The starting design is an 81-residue helical minibinder that rests its second and third helices against its target, a flavodoxin-like domain-containing protein, and tucks its tail among the target's loops. All structures and binding effects described here are computed, and none has been measured in a lab.

Target: MKKVLIAFFSHEGEAYVGGKIVKLKIGNTRVAAQMVHGLTGGDVFRIETEKPYPDDHMETVELAKSEQNAKARPVLKADALKMDAYDTVILGYPNWWGTCPMAVFTFLEGHDFFGKTILPLCTHEGSGMGRSEADIQAACPGAKVEKGLAVTGGRVAQAENDIRKWLERYGF

Starting design: NLSLEEKKKILREKAKIFLEQARKLDNGEIKDDEVDYDLGIKLAKLSMFIVKNTKDEKEKKEFEKIQDKLFGILFVKHFGI

Folding the sequences together gives this model.
């Protein structure tokens, strides 16, 4: 069995769901990561910024755009992650303004992915993967970034079969 | 400091500009970097204030329709959770 890291970023405040702003108890990307864990047995790691994103949905949307425009690298909480233990990284993230949240790029730039396979798992509400696969590859030039899976966040609870079929393509 | 009525006028006029940009992007007439997303974000925030503070139900529904279009573009097309 391949040694798998499931690294994910998930904002767990307000979200726009079904035409309404509601408070999520658990972020959609975290749900997807838990499904991947159930299917692969991989080690789960949450990418967390040192300064939390706002709970308010509009403030988060605005901050995310500002970070992207500035090419910001938000500071992450310190971690003891040992990347040499893993040959495959399943990277979970929401699509923020066409790509990964900037905090994900802090993570990718802060660890060594040379010789590893990266499997992108993106949650979105209608935008798909955007340019995220290409941006991940650019951030990790020595890694093999495979074709990812886009999961509609509002339907994440029903995504397990799609996630399973996707992972089977890569030997899981 | 703008009055509620001045804010309503601004939302009616400026939303047309942003929504037209979004339509042109969808049709391939312009590229993503030609859309003024900062304007879109400001209009979405303005719509929330206006809907909250408008008491006339007919007028409130007018602004809710504008808000729904803005939110669909900003929160569905461009921002995942």

On binder helix 2, Y37 and I41 lean on target K65 and W97, while K45 forms a salt bridge with target E62. On helix 3, F71, F75 and V76 gather around target Y16. The binder's F79 then nestles beside target W96 and W97, and backbone hydrogen bonds pin down the end of the chain.

The first mutant is V76H+F79L. Binder V76 touches target Y16 and E125 and makes a backbone hydrogen bond to G126, while F79 fills a pocket lined by target H57, T60, V61, A64, W96 and W97. Should the binder carry both changes, its predicted affinity falls sharply. No reliable bound structure emerges, but the larger, more polar histidine may fit poorly where valine sat.

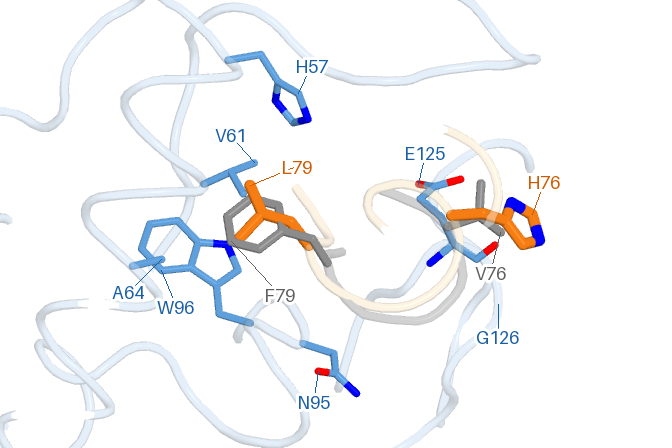
V76H+F79L near target H57, V61, W96 and E125, with old side chains in gray, new ones in orange and target residues in blue. The close-ups each come from a single predicted structure, whose polar contacts are dashed; the discussion ignores those that don't recur across predictions.

I41P+V76A trims that same valine and replaces the isoleucine lying against target E62, K65 and W97. With this pair, the modelled binder appears to bind far less tightly, and its placement is uncertain. Proline tends to disrupt helices and alanine offers target Y16 less surface, so either could be responsible.

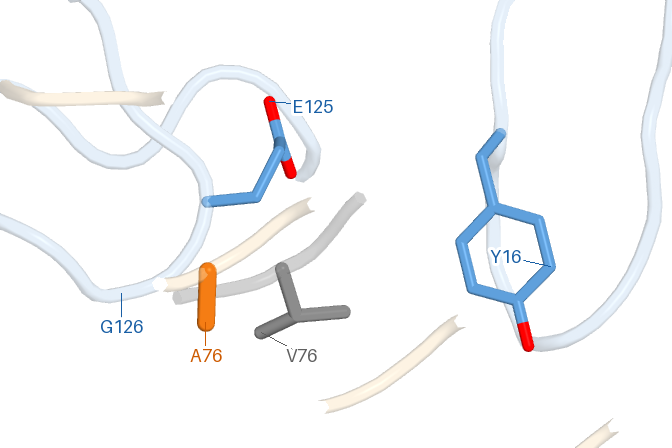
V76A laid onto the earlier design's pose, beside target Y16, E125 and G126.

I41V+K45E alters two binder residues that meet target E62, with the lysine also touching target M58. The prediction is that this binder may well bind much less avidly. It finds no convincing position on the target. A plausible cause is that glutamate turns a salt bridge into repulsion, though the shorter valine may also lose packing.

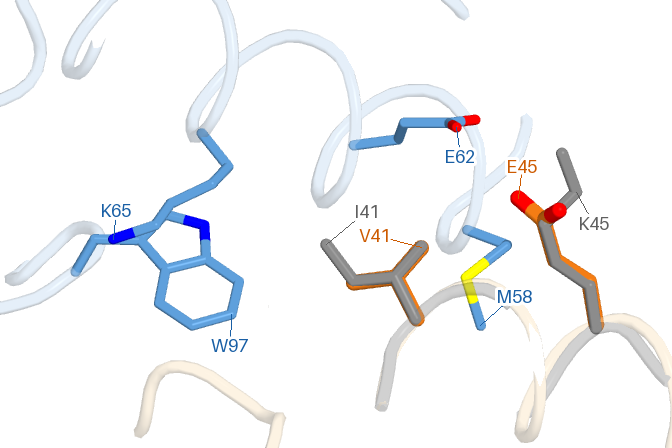
I41V+K45E laid onto the earlier design's pose, with target M58, E62, K65 and W97.

In L74K+I81P, the original leucine touches target W97, and the terminal isoleucine touches target A15 while its backbone bonds to T123. For this mutant, the interface is predicted to bind far worse. With no trustworthy structure, the reasons are guesses: lysine puts a charge at a greasy contact, and proline restricts the tail's backbone.

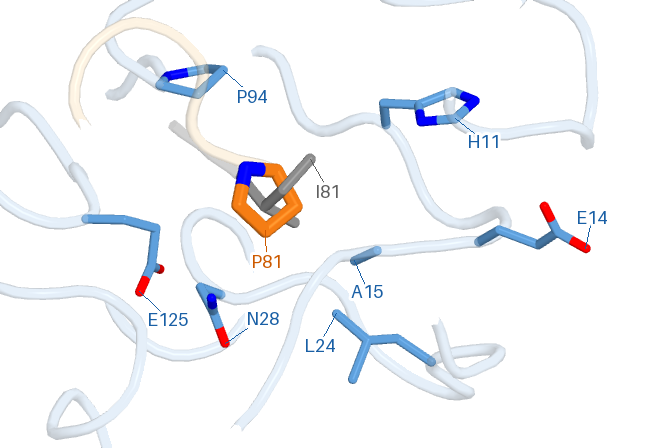
I81P among target H11, E14, A15, N28 and P94.

I41W+F71Q changes the isoleucine beside target E62, K65 and W97, along with the phenylalanine on target Y16. Should the binder carry these, its affinity is expected to drop steeply. How it would dock is unclear. Tryptophan may be too bulky for the space, and glutamine gives up an aromatic contact.

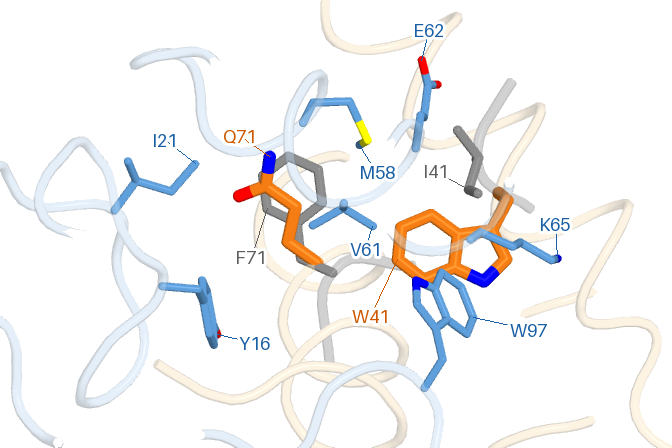
I41W+F71Q with target Y16, I21, E62, K65 and W97.

H78I replaces a histidine that both lies against target W97 and shares a backbone hydrogen bond with it. With H78I, the binder appears in the prediction to bind less tightly, and has no well-defined pose. A branched side chain may suit this helix end, or the neighboring tryptophan, less well than a flat ring.

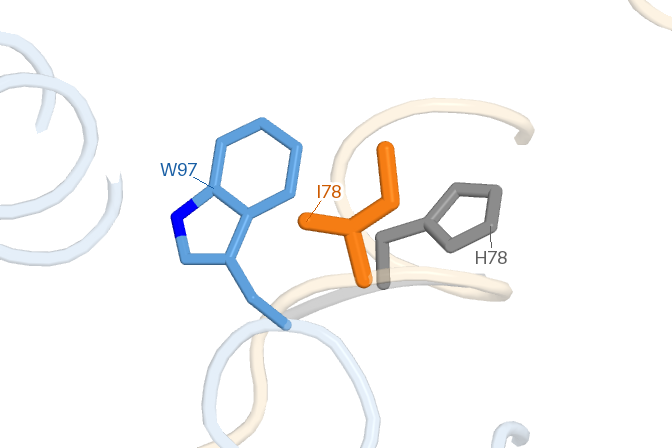
H78I beside target W97.

A44M+I81N changes an alanine that only grazes target M58, and the terminal residue by target A15 and T123. This binder may well bind far less avidly, according to the calculation. Its position is unresolved, so contacts cannot tell us whether methionine crowds the interface or asparagine unsettles the tail.

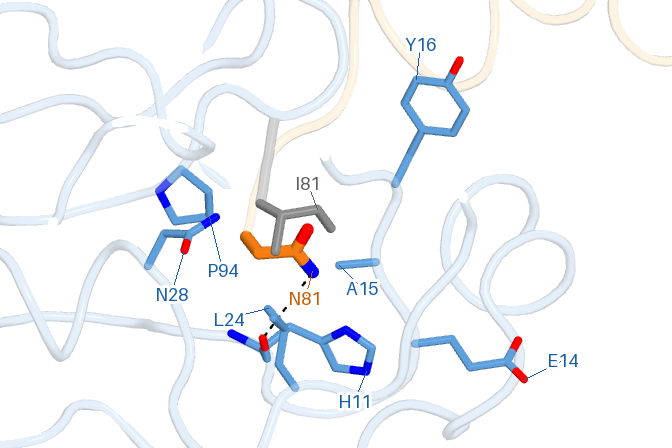
I81N among target H11, E14, A15, Y16 and N28.

V76I+I81V adds a carbon to the side chain by target Y16 and E125, and removes one by target A15. For this mutant, the computed interface binds about the same. Binder I76 keeps target Y16 and G126 but loses E125, while V81 keeps its partners and adds target L24 and a backbone bond to T29. Binder M48 and F71 also gain packing. Similar side chains seem tolerated here, but extra contacts bring no clear benefit, and the starting design remains the current lead.

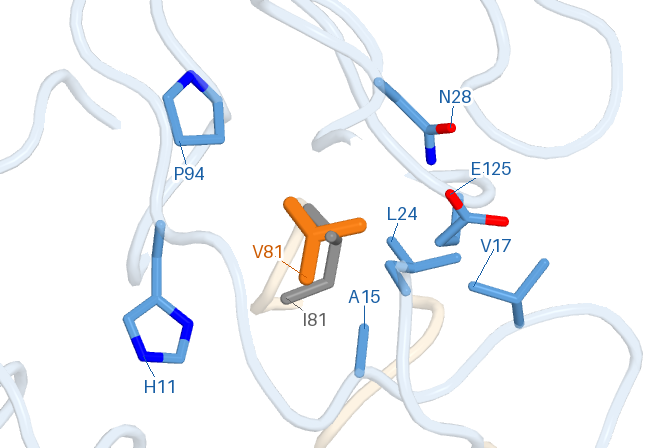
I81V near target A15, V17, L24 and N28.

Next comes F79L alone, at the pocket bounded by target H57, V61, W96 and W97. Should the binder carry it, its predicted affinity holds roughly steady, and the change is not kept. L79 retains only target W97, adding a backbone bond to it, and binder I81 loses its bond to target T123. New packing may compensate, with binder I41 reaching target V61 and M48 reaching target I21 and M58. This points to V76H as the likely problem in the first mutant.

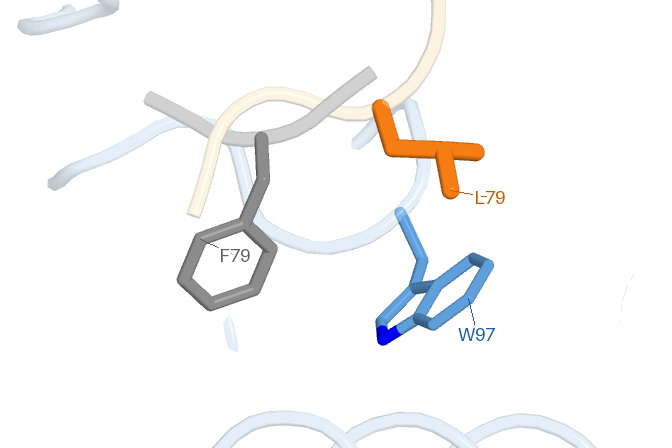
F79L beside target W97, with the old binder laid onto the new pose.

F71Q+F75W changes both phenylalanines on target Y16, of which F75 also touches target H57, M58 and V61. With these changes, the modelled binder appears to bind less tightly, without a dependable pose. Both mutants containing F71Q fare badly, hinting that its ring matters, though neither tests it alone.

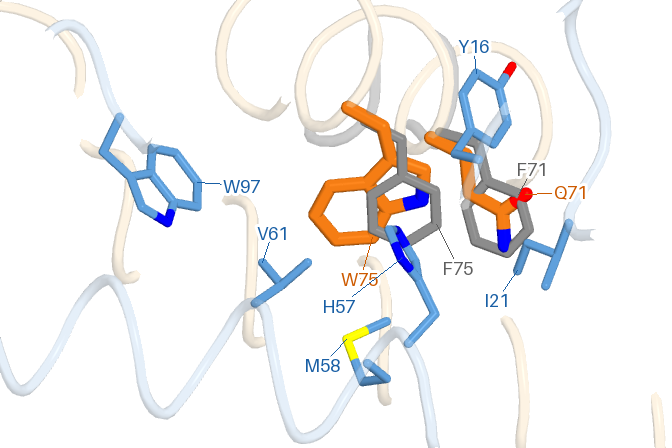
F71Q+F75W with target Y16, I21, H57, M58 and V61.

K77E+I81D replaces a lysine that brushes target S127 and the isoleucine by target A15 and T123. With this pair, the prediction is that the binder may well bind far more avidly. E77 still only brushes the target, but D81 keeps the old contacts and adds a hydrogen bond to target W96. Helix 2 also gains packing on target M58, V61 and E62. Aspartate is a good hydrogen bond acceptor and may anchor the tail, though E77 could contribute too. Both changes enter the current lead.

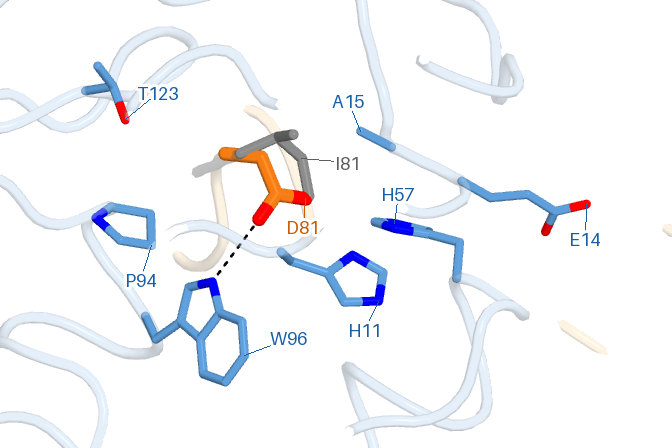
I81D among target H11, A15, H57, W96 and T123.

K42E reverses the charge of a helix 2 residue with no lasting target contact. For this mutant, the interface is predicted to bind worse than the current lead's. Binder E42 sits near target E62, and D81 loses its bond to target W96. Repulsion between the glutamates is a likely cost.

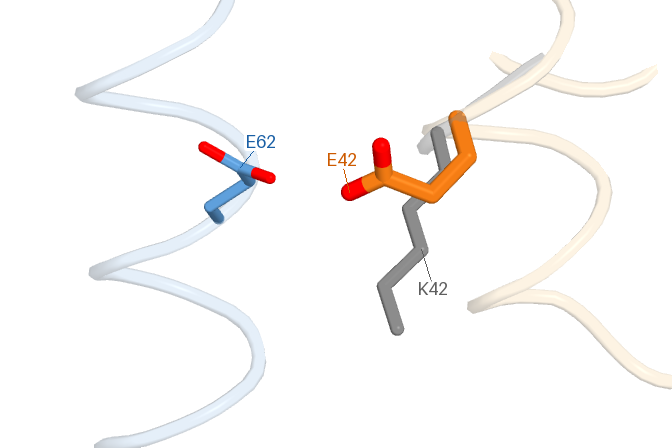
K42E near target E62.

L25V+D81I shortens a helix 1 residue off the interface and removes the aspartate bonded to target W96. Should the binder carry both, its computed affinity falls. That bond disappears, as do packing on target V61 and I21 and a backbone bond to target S127. This supports a role for D81, although L25V clouds the comparison.

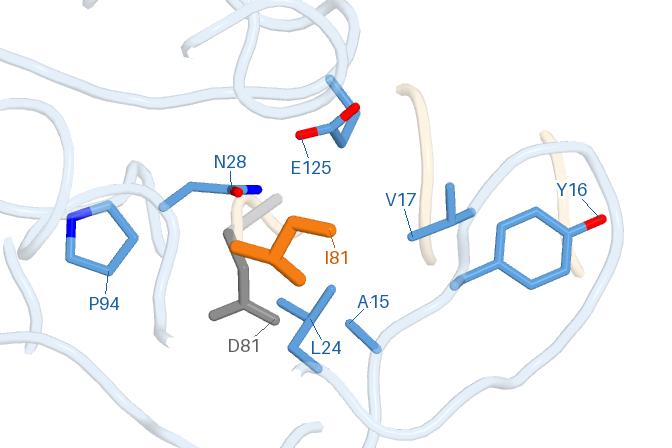
D81I near target A15, Y16, L24 and P94.

K45M+L74D changes the lysine paired with target E62 and a leucine that now only skims target W97. With these, the binder appears to bind far less tightly in the prediction, and no clear complex forms. Methionine cannot make the salt bridge, and aspartate is probably costly to shield from water beside a tryptophan.

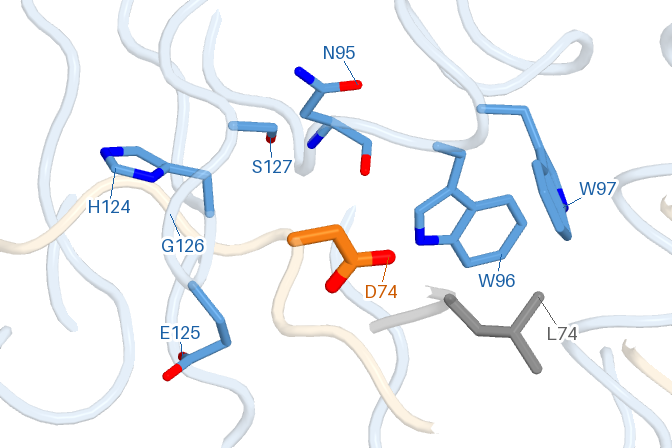
L74D laid onto the earlier design's pose, near target N95, W96, W97 and E125.

K42E+G72K changes two binder positions, on helices 2 and 3, that lack steady target contacts. With both, the binder may well bind more avidly, the calculation suggests. E42 still sits near target E62, and K72 lightly touches target Y16. Since K42E alone hurts, G72K appears to supply the gain. That faint contact explains little, but replacing flexible glycine may steady helix 3. The current lead takes both changes.

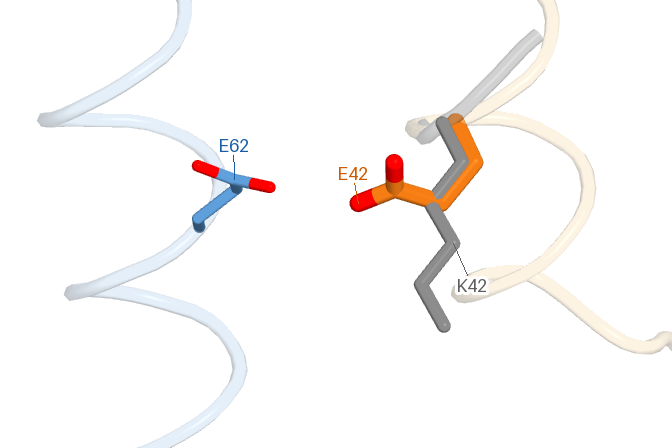
K42E, from the K42E+G72K mutant, near target E62.

L25A shrinks the helix 1 leucine, which has no regular partner on the target. For this mutant, the interface is predicted to bind better. A25 makes no steady contact either, though binder I41 gains packing on target K65. The effect is presumably indirect, perhaps a small adjustment in how the helices settle together. L25A joins the current lead.

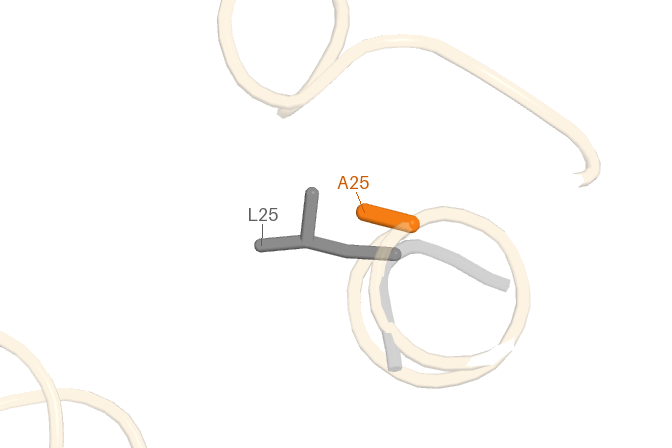
L25A, with no target residue close enough to be drawn.

E77P replaces the helix 3 glutamate that grazes target S127. Should the binder carry it, its expected affinity falls a long way. P77 grazes the same residue, but target W96 now bonds to the backbone of binder G80 in place of D81. Proline lacks a backbone NH and may distort the turn that positions the tail.

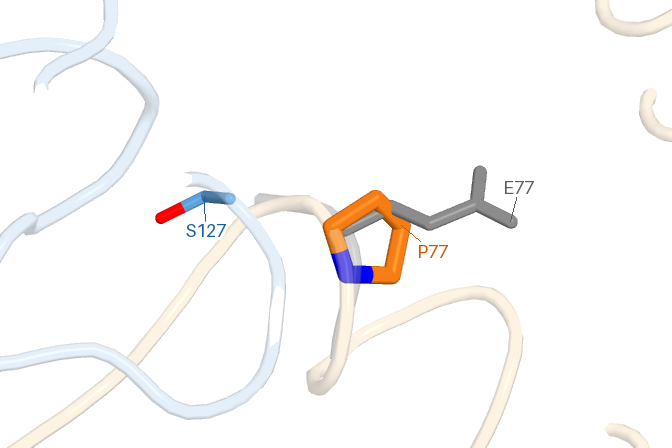
E77P beside target S127.

D38Y+E42L removes two acids from helix 2, one just reaching target K65 and N69, the other near target E62. With this pair, the modelled binder appears to bind much less tightly. Yet Y38 lies against target E62 and K65 and hydrogen bonds to S66 and N69, while L42 ends the like-charge pairing. Elsewhere, target K65 trades binder I41 for Y37, and target W96 again trades D81 for the G80 backbone. The local gains may come at the expense of the tail's fit.

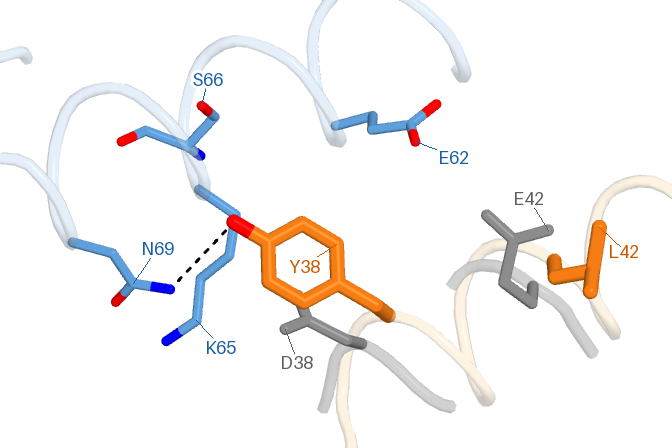
D38Y+E42L with target E62, K65, S66 and N69.

The best design overall carries L25A+K42E+G72K+K77E+I81D. It has a confidently modelled interface and is predicted to bind far better than the start.

Final design: NLSLEEKKKILREKAKIFLEQARKADNGEIKDDEVDYDLGIELAKLSMFIVKNTKDEKEKKEFEKIQDKLFKILFVEHFGD

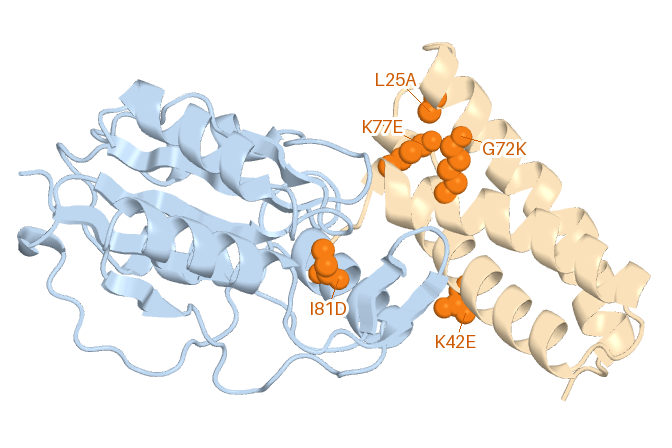
The final complex, with the target in pale blue, the binder in pale orange and side chains that differ from the start as orange spheres.

Against this target, the predictions favor a hydrophobic face ending in an anchored tail. Binder Y37, I41, L74 and H78 cover target W97, while M48, F71, F75 and V76 cover the patch around target Y16, I21 and M58. Histidine is preferred to isoleucine at binder position 78, position 76 seems to suit valine or isoleucine, and position 79 accepts phenylalanine or leucine. For polar contacts, the favored designs keep binder K45 opposite target E62, a backbone that bonds to the target's loops, and D81 reaching target W96, a bond that arrives with K77E+I81D.

Away from the main contacts, the predictions favor alanine over leucine at binder position 25 and lysine over glycine at 72. They disfavor proline at 77 and, on its own, glutamate at 42. Paired changes suggest, less certainly, avoiding charge at 74, histidine at 76, proline or great bulk at 41, and loss of the salt bridge at 45.